The target is a GIY-YIG domain-containing protein from Bacillaceae.

Target sequence: MIQEFQTPPAHHLYYAIFLLIEKECEVEIGKLGTYSFQRGVYVYVGSAKRNLKKRIERHICIEKKKRWHMDYIRPYGTILKIITYDDSLSECELAGKFIAKGKILVPRMGSSDCKCPSHFIYLGTPALPLTDEYIKSFNYK

Starting minibinder sequence: GEKENVQFNVEAYAFAIRKAETEEELRKVLRIIAEEYKSLKKEGYKVFLFNPKDAKDFEKGKFSFEEVDKIIEELEKE

In silico complex, binder last:
Amino acid sequence: MIQEFQTPPAHHLYYAIFLLIEKECEVEIGKLGTYSFQRGVYVYVGSAKRNLKKRIERHICIEKKKRWHMDYIRPYGTILKIITYDDSLSECELAGKFIAKGKILVPRMGSSDCKCPSHFIYLGTPALPLTDEYIKSFNYK
Amino acid sequence: GEKENVQFNVEAYAFAIRKAETEEELRKVLRIIAEEYKSLKKEGYKVFLFNPKDAKDFEKGKFSFEEVDKIIEELEKE
């Protein structure tokens, strides 16, 4: 059964939105400039002090007036999943965990108000199927 | 408790479906997703599927949304 995005636990403040970019593209990211994005999975890390669900629903929506860096790349990808987190880690600590596993293609994307190098991290080829080879490899796991 | 809450976008199925050429290929992909879903539920996570209004349509692939939803339901019961 398909449902709208469900209300996260009330004490959750942070989110990670996993975005699949199926084809390489060039995108102007607000005032940061134009960057090339290779095919693969990216994660966008953010927070909302009020109404986390509404913030996330806005990120899910493609048709909107652009306000966040994420808004510029959103039309080029498919959201795979969204994870919300309590406050055991800060937003920057959470971003740091993804940075350790991935690669930064756009410095300072989503992190203008903090010291993190970026809140939009390339994670590589997806675990989800993208090719016939992927389907075969997934069956042997 | 509730340290993490995971919600999957139904569009992830649409992406995988576009790569599958046969129902057999489709079932292999969906079984992997269904098993992850079951495993997360057993660990106590709230796991949901959602369909955002602006997401791409399943109907652009070879299989209908109804076919995919039925297969996932069948695979979860295995």
């Amino acid at each position: 059964m398909i449902q709208e995005f469900q209300t996260p636990p009330a004490h959750h403040l942070y989110y990670a939105i996993f975005l699949l970019i199926e084809k390489e593209c060039e995108v102007e990211i607000g005032k940061l400039g134009t960057y090339s994005f290779q095919r693969g999975v990216y994660v966008y890390v953010g927070s909302a002090k009020r109404n986390l669900k509404k913030r996330i629903e806005r990120h899910i929506c493609i048709e909107k007036k652009k306000r966040w860096h994420m808004d510029y790349i959103r039309p080029y990808g498919t959201i795979l999943k969204i994870i919300t987190y309590d406050d055991s880690l800060s937003e920057c600590e959470l971003a740091g965990k993804f940075i350790a596993k991935g690669k930064i293609l756009v410095p300072r994307m989503g992190s203008s108000d903090c010291k993190c190098p970026s809140h939009f991290i390339y994670l590589g080829t997806p675990a989800l199927p993208l090719t016939d080879e992927y389907i075969k490899s997934f069956n042997y796991k | 408790g509730e340290k993490e809450n995971v919600q999957f976008n139904v569009e992830a199925y649409a992406f995988a479906i576009r790569k599958a050429e046969t129902e057999e290929e489709l079932r292999k992909v969906l079984r992997i997703i269904a098993e992850e879903y079951k495993s997360l539920k057993k660990e106590g996570y709230k796991v949901f599927l959602f369909n955002p209004k602006d997401a791409k349509d399943f109907e652009k692939g070879k299989f209908s949304f109804e076919e995919v939803d039925k297969i996932i339901e069948e695979l979860e019961k295995e």

All structures and binding effects described here are computed, not measured.

The first variant, Gln7Tyr + Asn51Ala in the binder, scores far above the starting design and becomes the parent sequence. Tyr7, on the binder's first strand, keeps a backbone hydrogen bond with target Ile82 and gives up one to Gln6, while its packing extends from target Phe5 and Gln6 to include Ile82 and Thr84. In a binder loop, Ala51 loses contact with target Ile2 but retains the backbone bond to Gln3. The ring's broader coverage may explain the gain, although the binder also shifts and neither mutation is tested alone.

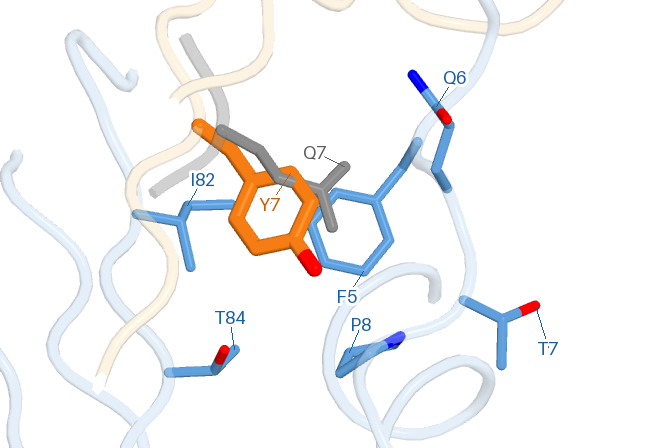
Gln7Tyr beside target Phe5, Gln6, Ile82 and Thr84, with the old side chain gray, the new one orange and target residues blue. Dashes in these pictures mark polar contacts in a single prediction; the description keeps to bonds found in a majority of the models.

With Tyr13Val + Phe50Tyr, computed binding goes down sharply. Position 13, in the first helix, loses a marginal contact with target Leu128. On the second strand, Tyr50 meets the same target residues as phenylalanine: Phe5, Ile60 and Ile82. Burying a hydroxyl among these nonpolar groups could be costly, but the valine may share responsibility.

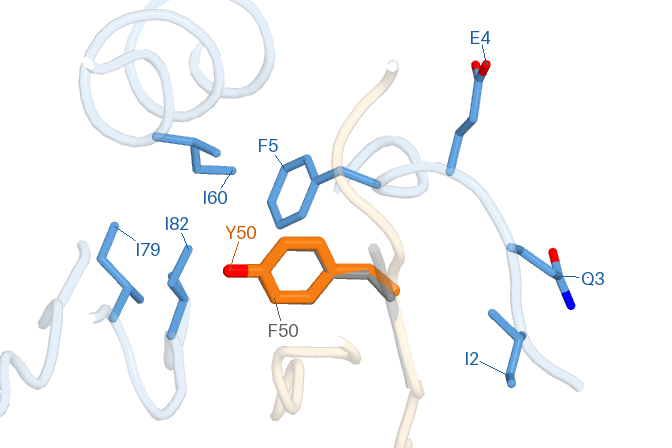
Phe50Tyr with target Phe5, Ile60 and Ile82.

Leu49Gly underperforms the parent sequence in silico by a wide margin. Leu49, on the second strand, rests against target Ile2 and pairs its backbone with Gln3. Glycine keeps neither interaction, and binder contacts with target Met1, Glu4 and Leu80 disappear elsewhere. Removing the side chain probably both reduces nonpolar burial and loosens the strand.

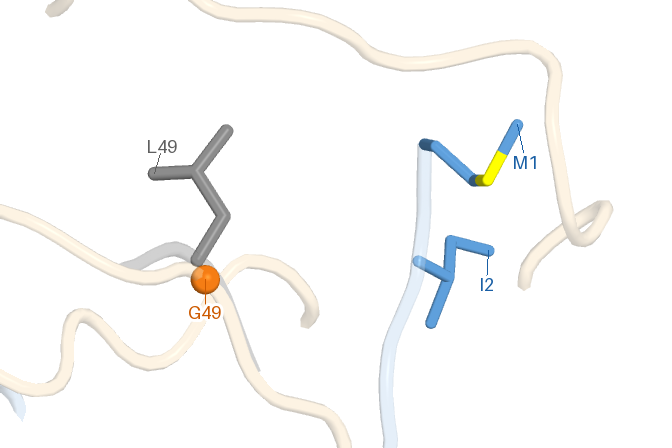
Leu49Gly with target Met1 and Ile2.

Glu25Gln + Leu49Met scores about level with the parent sequence, which is retained. Position 25, in the second helix, has no lasting target contact in either form. Met49 preserves both the packing on target Ile2 and the backbone bond to Gln3, suggesting that another sizeable nonpolar side chain can do leucine's job.

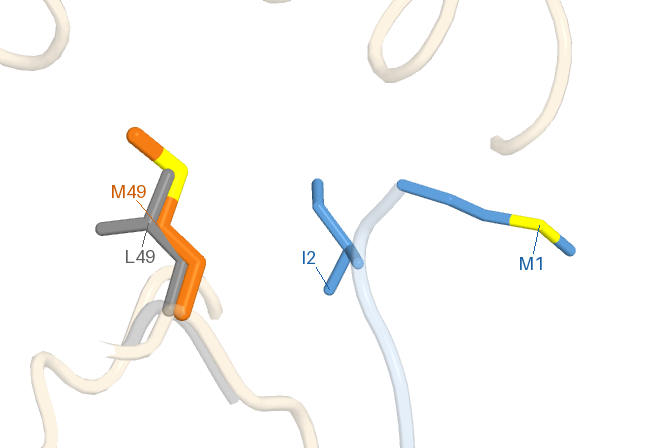
Leu49Met beside target Met1 and Ile2.

Asp69Ala leaves computed binding essentially unchanged. Asp69, in the fourth helix, lies against target Met1 and Ile2 and hydrogen bonds to their backbone. Alanine gives up these contacts, while binder Phe65 gains one with target Gln3 and binder Val10 loses one with target Ile2. The aspartate's bonds may be worth little more than the bonds to water they replace.

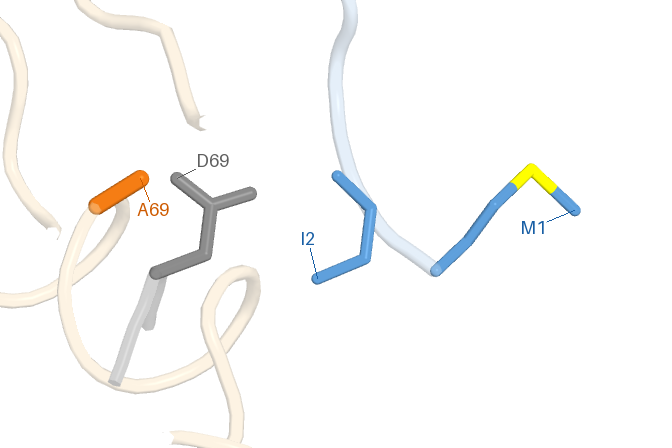
Asp69Ala near target Met1 and Ile2.

Glu76Leu outperforms the parent sequence in silico and is carried forward. Glutamate at this fourth-helix position has no stable partner on the target, whereas leucine packs against Met1. The likely benefit is a new hydrophobic contact, since methionine's side chain is better matched by hydrocarbon than by a carboxylate.

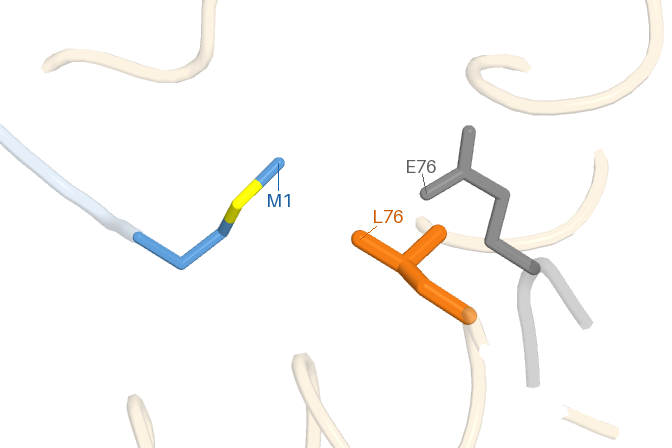
Glu76Leu with target Met1.

Phe15Pro scores about the same as the new parent sequence and is not kept. Phe15, in the first helix, only grazes target Asp132. Proline makes no persistent contact, and binder Tyr13 loses its packing on target Leu130. Proline commonly disturbs helices, yet no clear penalty appears at this peripheral site.

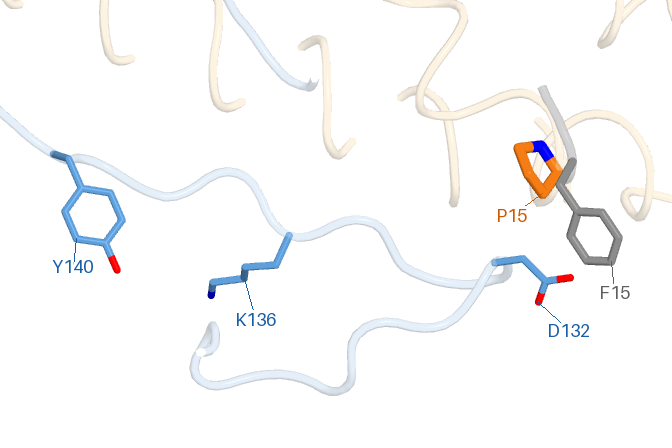
Phe15Pro with target Asp132, Lys136 and Tyr140.

Computed binding goes up with Phe8Ile, which joins the parent sequence. Phe8, on the first strand, packs against target Lys81, while isoleucine only brushes Leu80 and Lys81. Binder Glu36 gains a salt bridge to that lysine, and binder Tyr13 loses contact with target Leu130. The contacts alone do not settle the cause, but a beta-branched residue may suit the strand better.

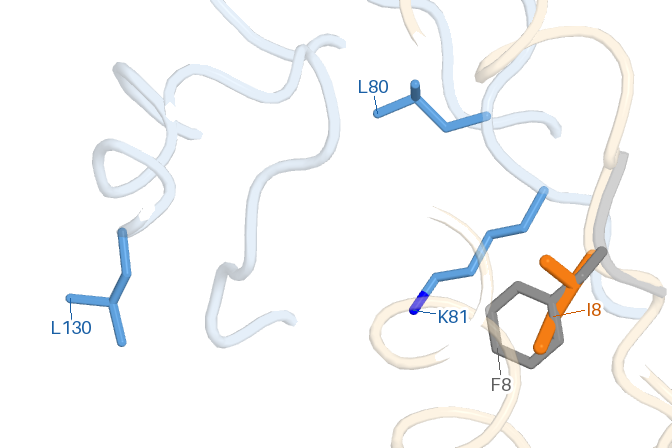
Phe8Ile beside target Leu80, Lys81 and Leu130.

Glu4Leu performs much like the parent sequence in silico and is set aside. Leucine keeps this first-strand position against target Tyr85 and also reaches Ile83. An added nonpolar contact therefore does not guarantee a predicted gain.

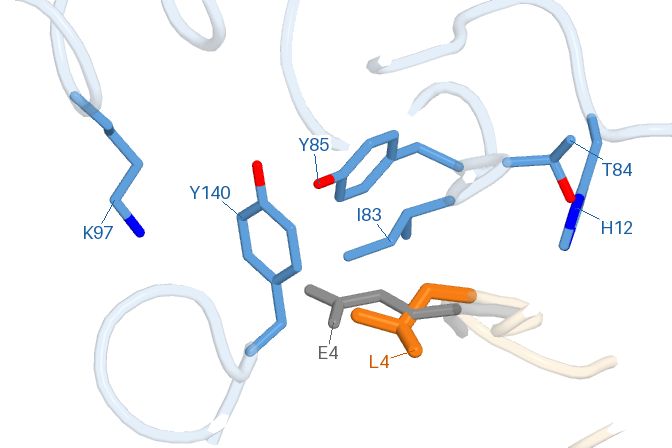
Glu4Leu with target Ile83, Thr84 and Tyr85.

Computed binding holds steady with Ile32Leu. This second-helix position exchanges a glancing contact with target Thr131 for equally faint ones with Tyr134 and Lys136. Neither isomer seems engaged enough for its branching to matter.

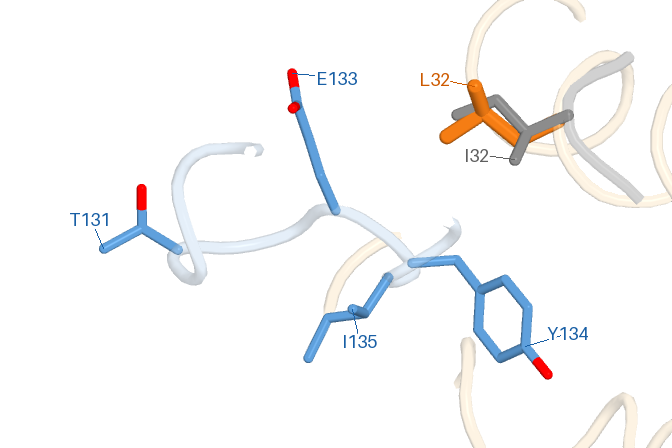
Ile32Leu near target Thr131, Tyr134 and Ile135.

Tyr7Leu + Asp69Ile scores far below the parent sequence. Leu7 retains contact with target Phe5 and Ile82, including the backbone bond, but no longer covers Gln6 or Thr84. Ile69 loses the hydrogen bonds to target Met1 and Ile2. The binder shifts, and its Tyr37, Leu49 and Phe65 lose contacts with the same terminal segment. Because alanine is tolerated at position 69, loss of the tyrosine ring is the likelier cause, although a bulky isoleucine could carry its own cost.

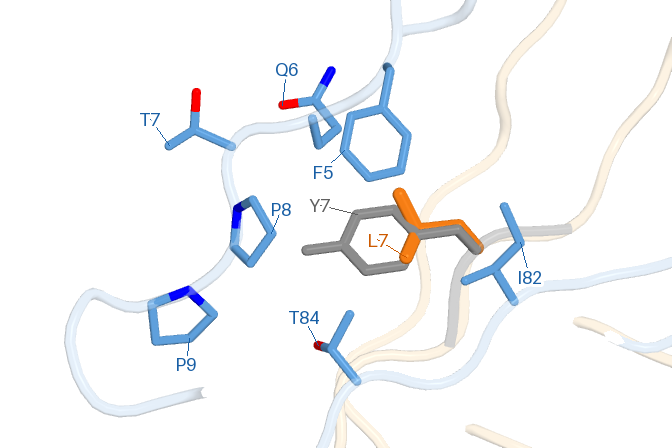
Tyr7Leu with target Phe5, Gln6, Ile82 and Thr84.

Val6Arg + Glu36Lys makes no appreciable difference to computed binding. Arg6, on the first strand, still packs against target Ile83, though it brings a positive charge near Lys81. In the second helix, Lys36 forfeits the salt bridge to that same lysine. Unless the mutations offset each other, the bridge contributes little, which also makes it a doubtful explanation for the Phe8Ile gain.

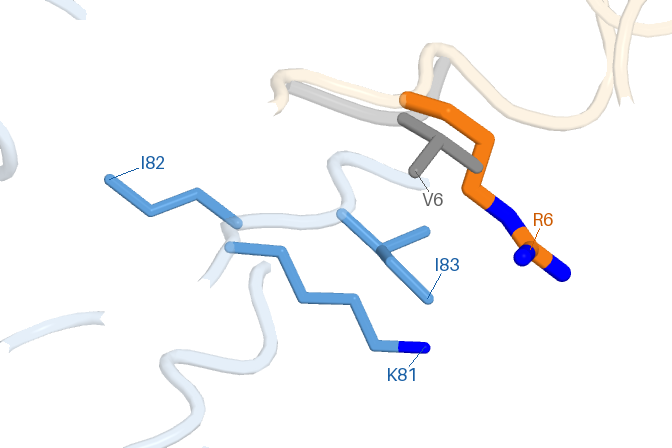
Val6Arg beside target Lys81, Ile82 and Ile83.

In silico, Val6Met + Val10Tyr greatly underperforms the parent sequence. Met6 still meets target Ile83, and Tyr10, in the first helix, still meets target Ile2. Binder Tyr13 gains contact with target Leu130, and the bridge from binder Glu36 to target Lys81 disappears, a loss tolerated in the preceding variant. These changes do not explain the drop. Crowding by the large ring at position 10 is possible, but that mutation is not isolated.

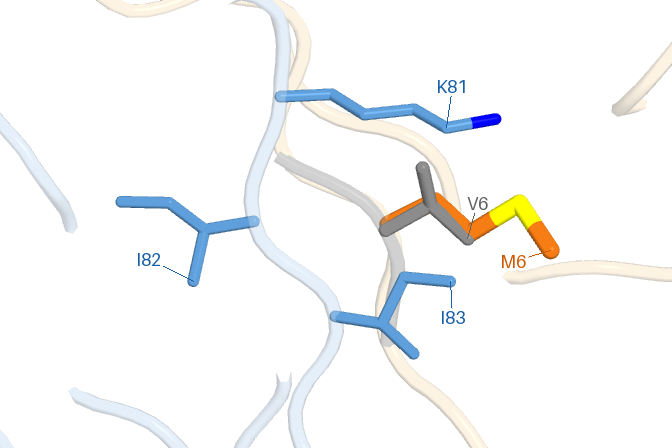
Val6Met with target Lys81, Ile82 and Ile83.

Phe15Tyr scores on a par with the parent sequence. In this background Phe15 lies against target Tyr134, whereas tyrosine only skims Ile135, and binder Leu49 loses its contact with target Met1. As with proline, the result suggests that position 15 contributes little.

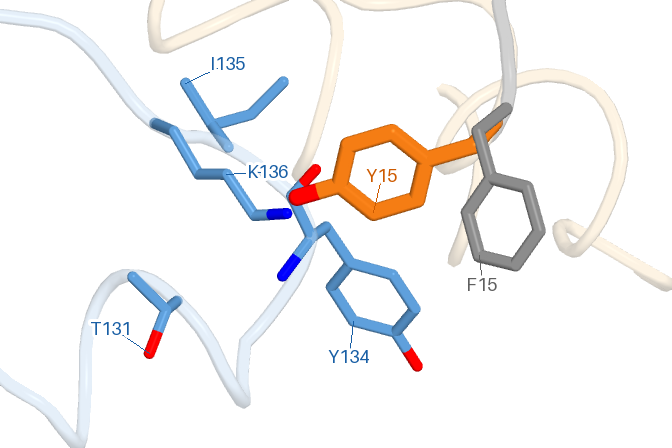
Phe15Tyr near target Tyr134 and Ile135.

For Lys3Glu + Phe15Tyr, computed binding again stays about where it is. Glu3, in a binder loop, keeps the backbone pairing with target Asp86 and adds a hydrogen bond to His11 and packing on His12. It also places a negative charge near Asp86, which may cancel those gains. Tyr15 has no sustained target contact.

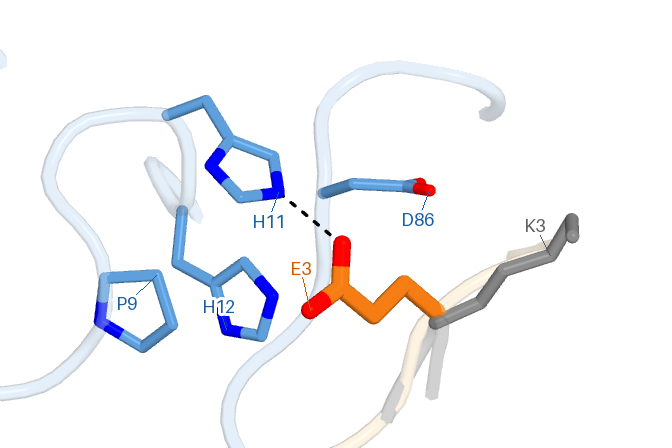
Lys3Glu with target His11, His12 and Asp86.

Val10Ile roughly matches the parent sequence in silico and is not adopted. Both side chains pack against target Ile2, so the site appears to accept one more carbon on a beta-branched residue without rewarding it.

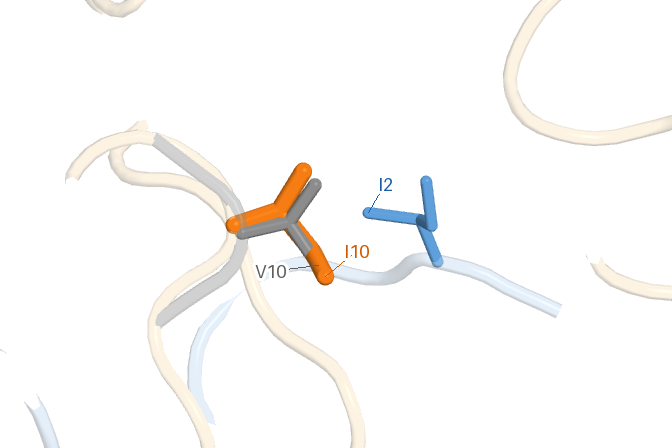
Val10Ile beside target Ile2.

The best design carries Gln7Tyr + Phe8Ile + Asn51Ala + Glu76Leu. It scores far above the starting design, and its interface is predicted with confidence.

Final sequence: GEKENVYINVEAYAFAIRKAETEEELRKVLRIIAEEYKSLKKEGYKVFLFAPKDAKDFEKGKFSFEEVDKIIEELLKE

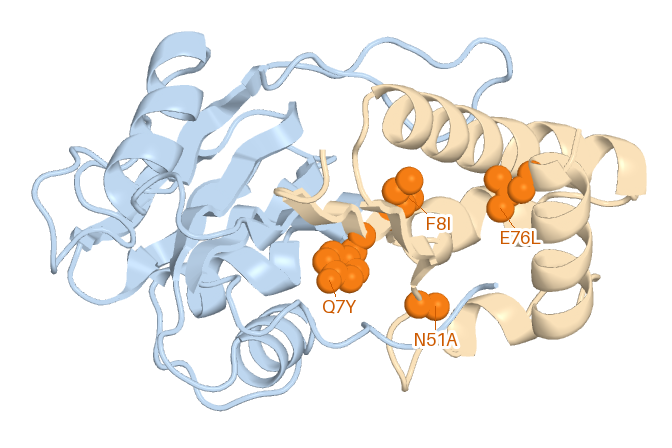
The whole final complex, with the target pale blue, the binder pale orange and side chains that differ from the start as orange spheres.

The predictions favor a binder that pairs its backbone with two stretches of the target: Leu80 to Asp86, through binder positions 3, 5, 7 and 9, and Gln3, through positions 49 and 51. On this framework they favor leucine or methionine at 49 against target Ile2, leucine at 76 against target Met1, and isoleucine over phenylalanine at 8. Paired mutations also point, less directly, to tyrosine at 7 spanning target Phe5, Gln6, Ile82 and Thr84, and to phenylalanine at 50 among target Phe5, Ile60 and Ile82. Alanine suffices at 51, and valine or isoleucine at 10.

The clearest choice to avoid is glycine at 49. The predictions also strongly disfavor Tyr13Val + Phe50Tyr, Tyr7Leu + Asp69Ile and Val6Met + Val10Tyr. They are largely indifferent to the substitutions tried at binder positions 3, 4, 15, 25, 32 and 36, and to alanine at 69, which suggests that backbone pairing and well-fitted packing matter more here than added salt bridges or side-chain hydrogen bonds.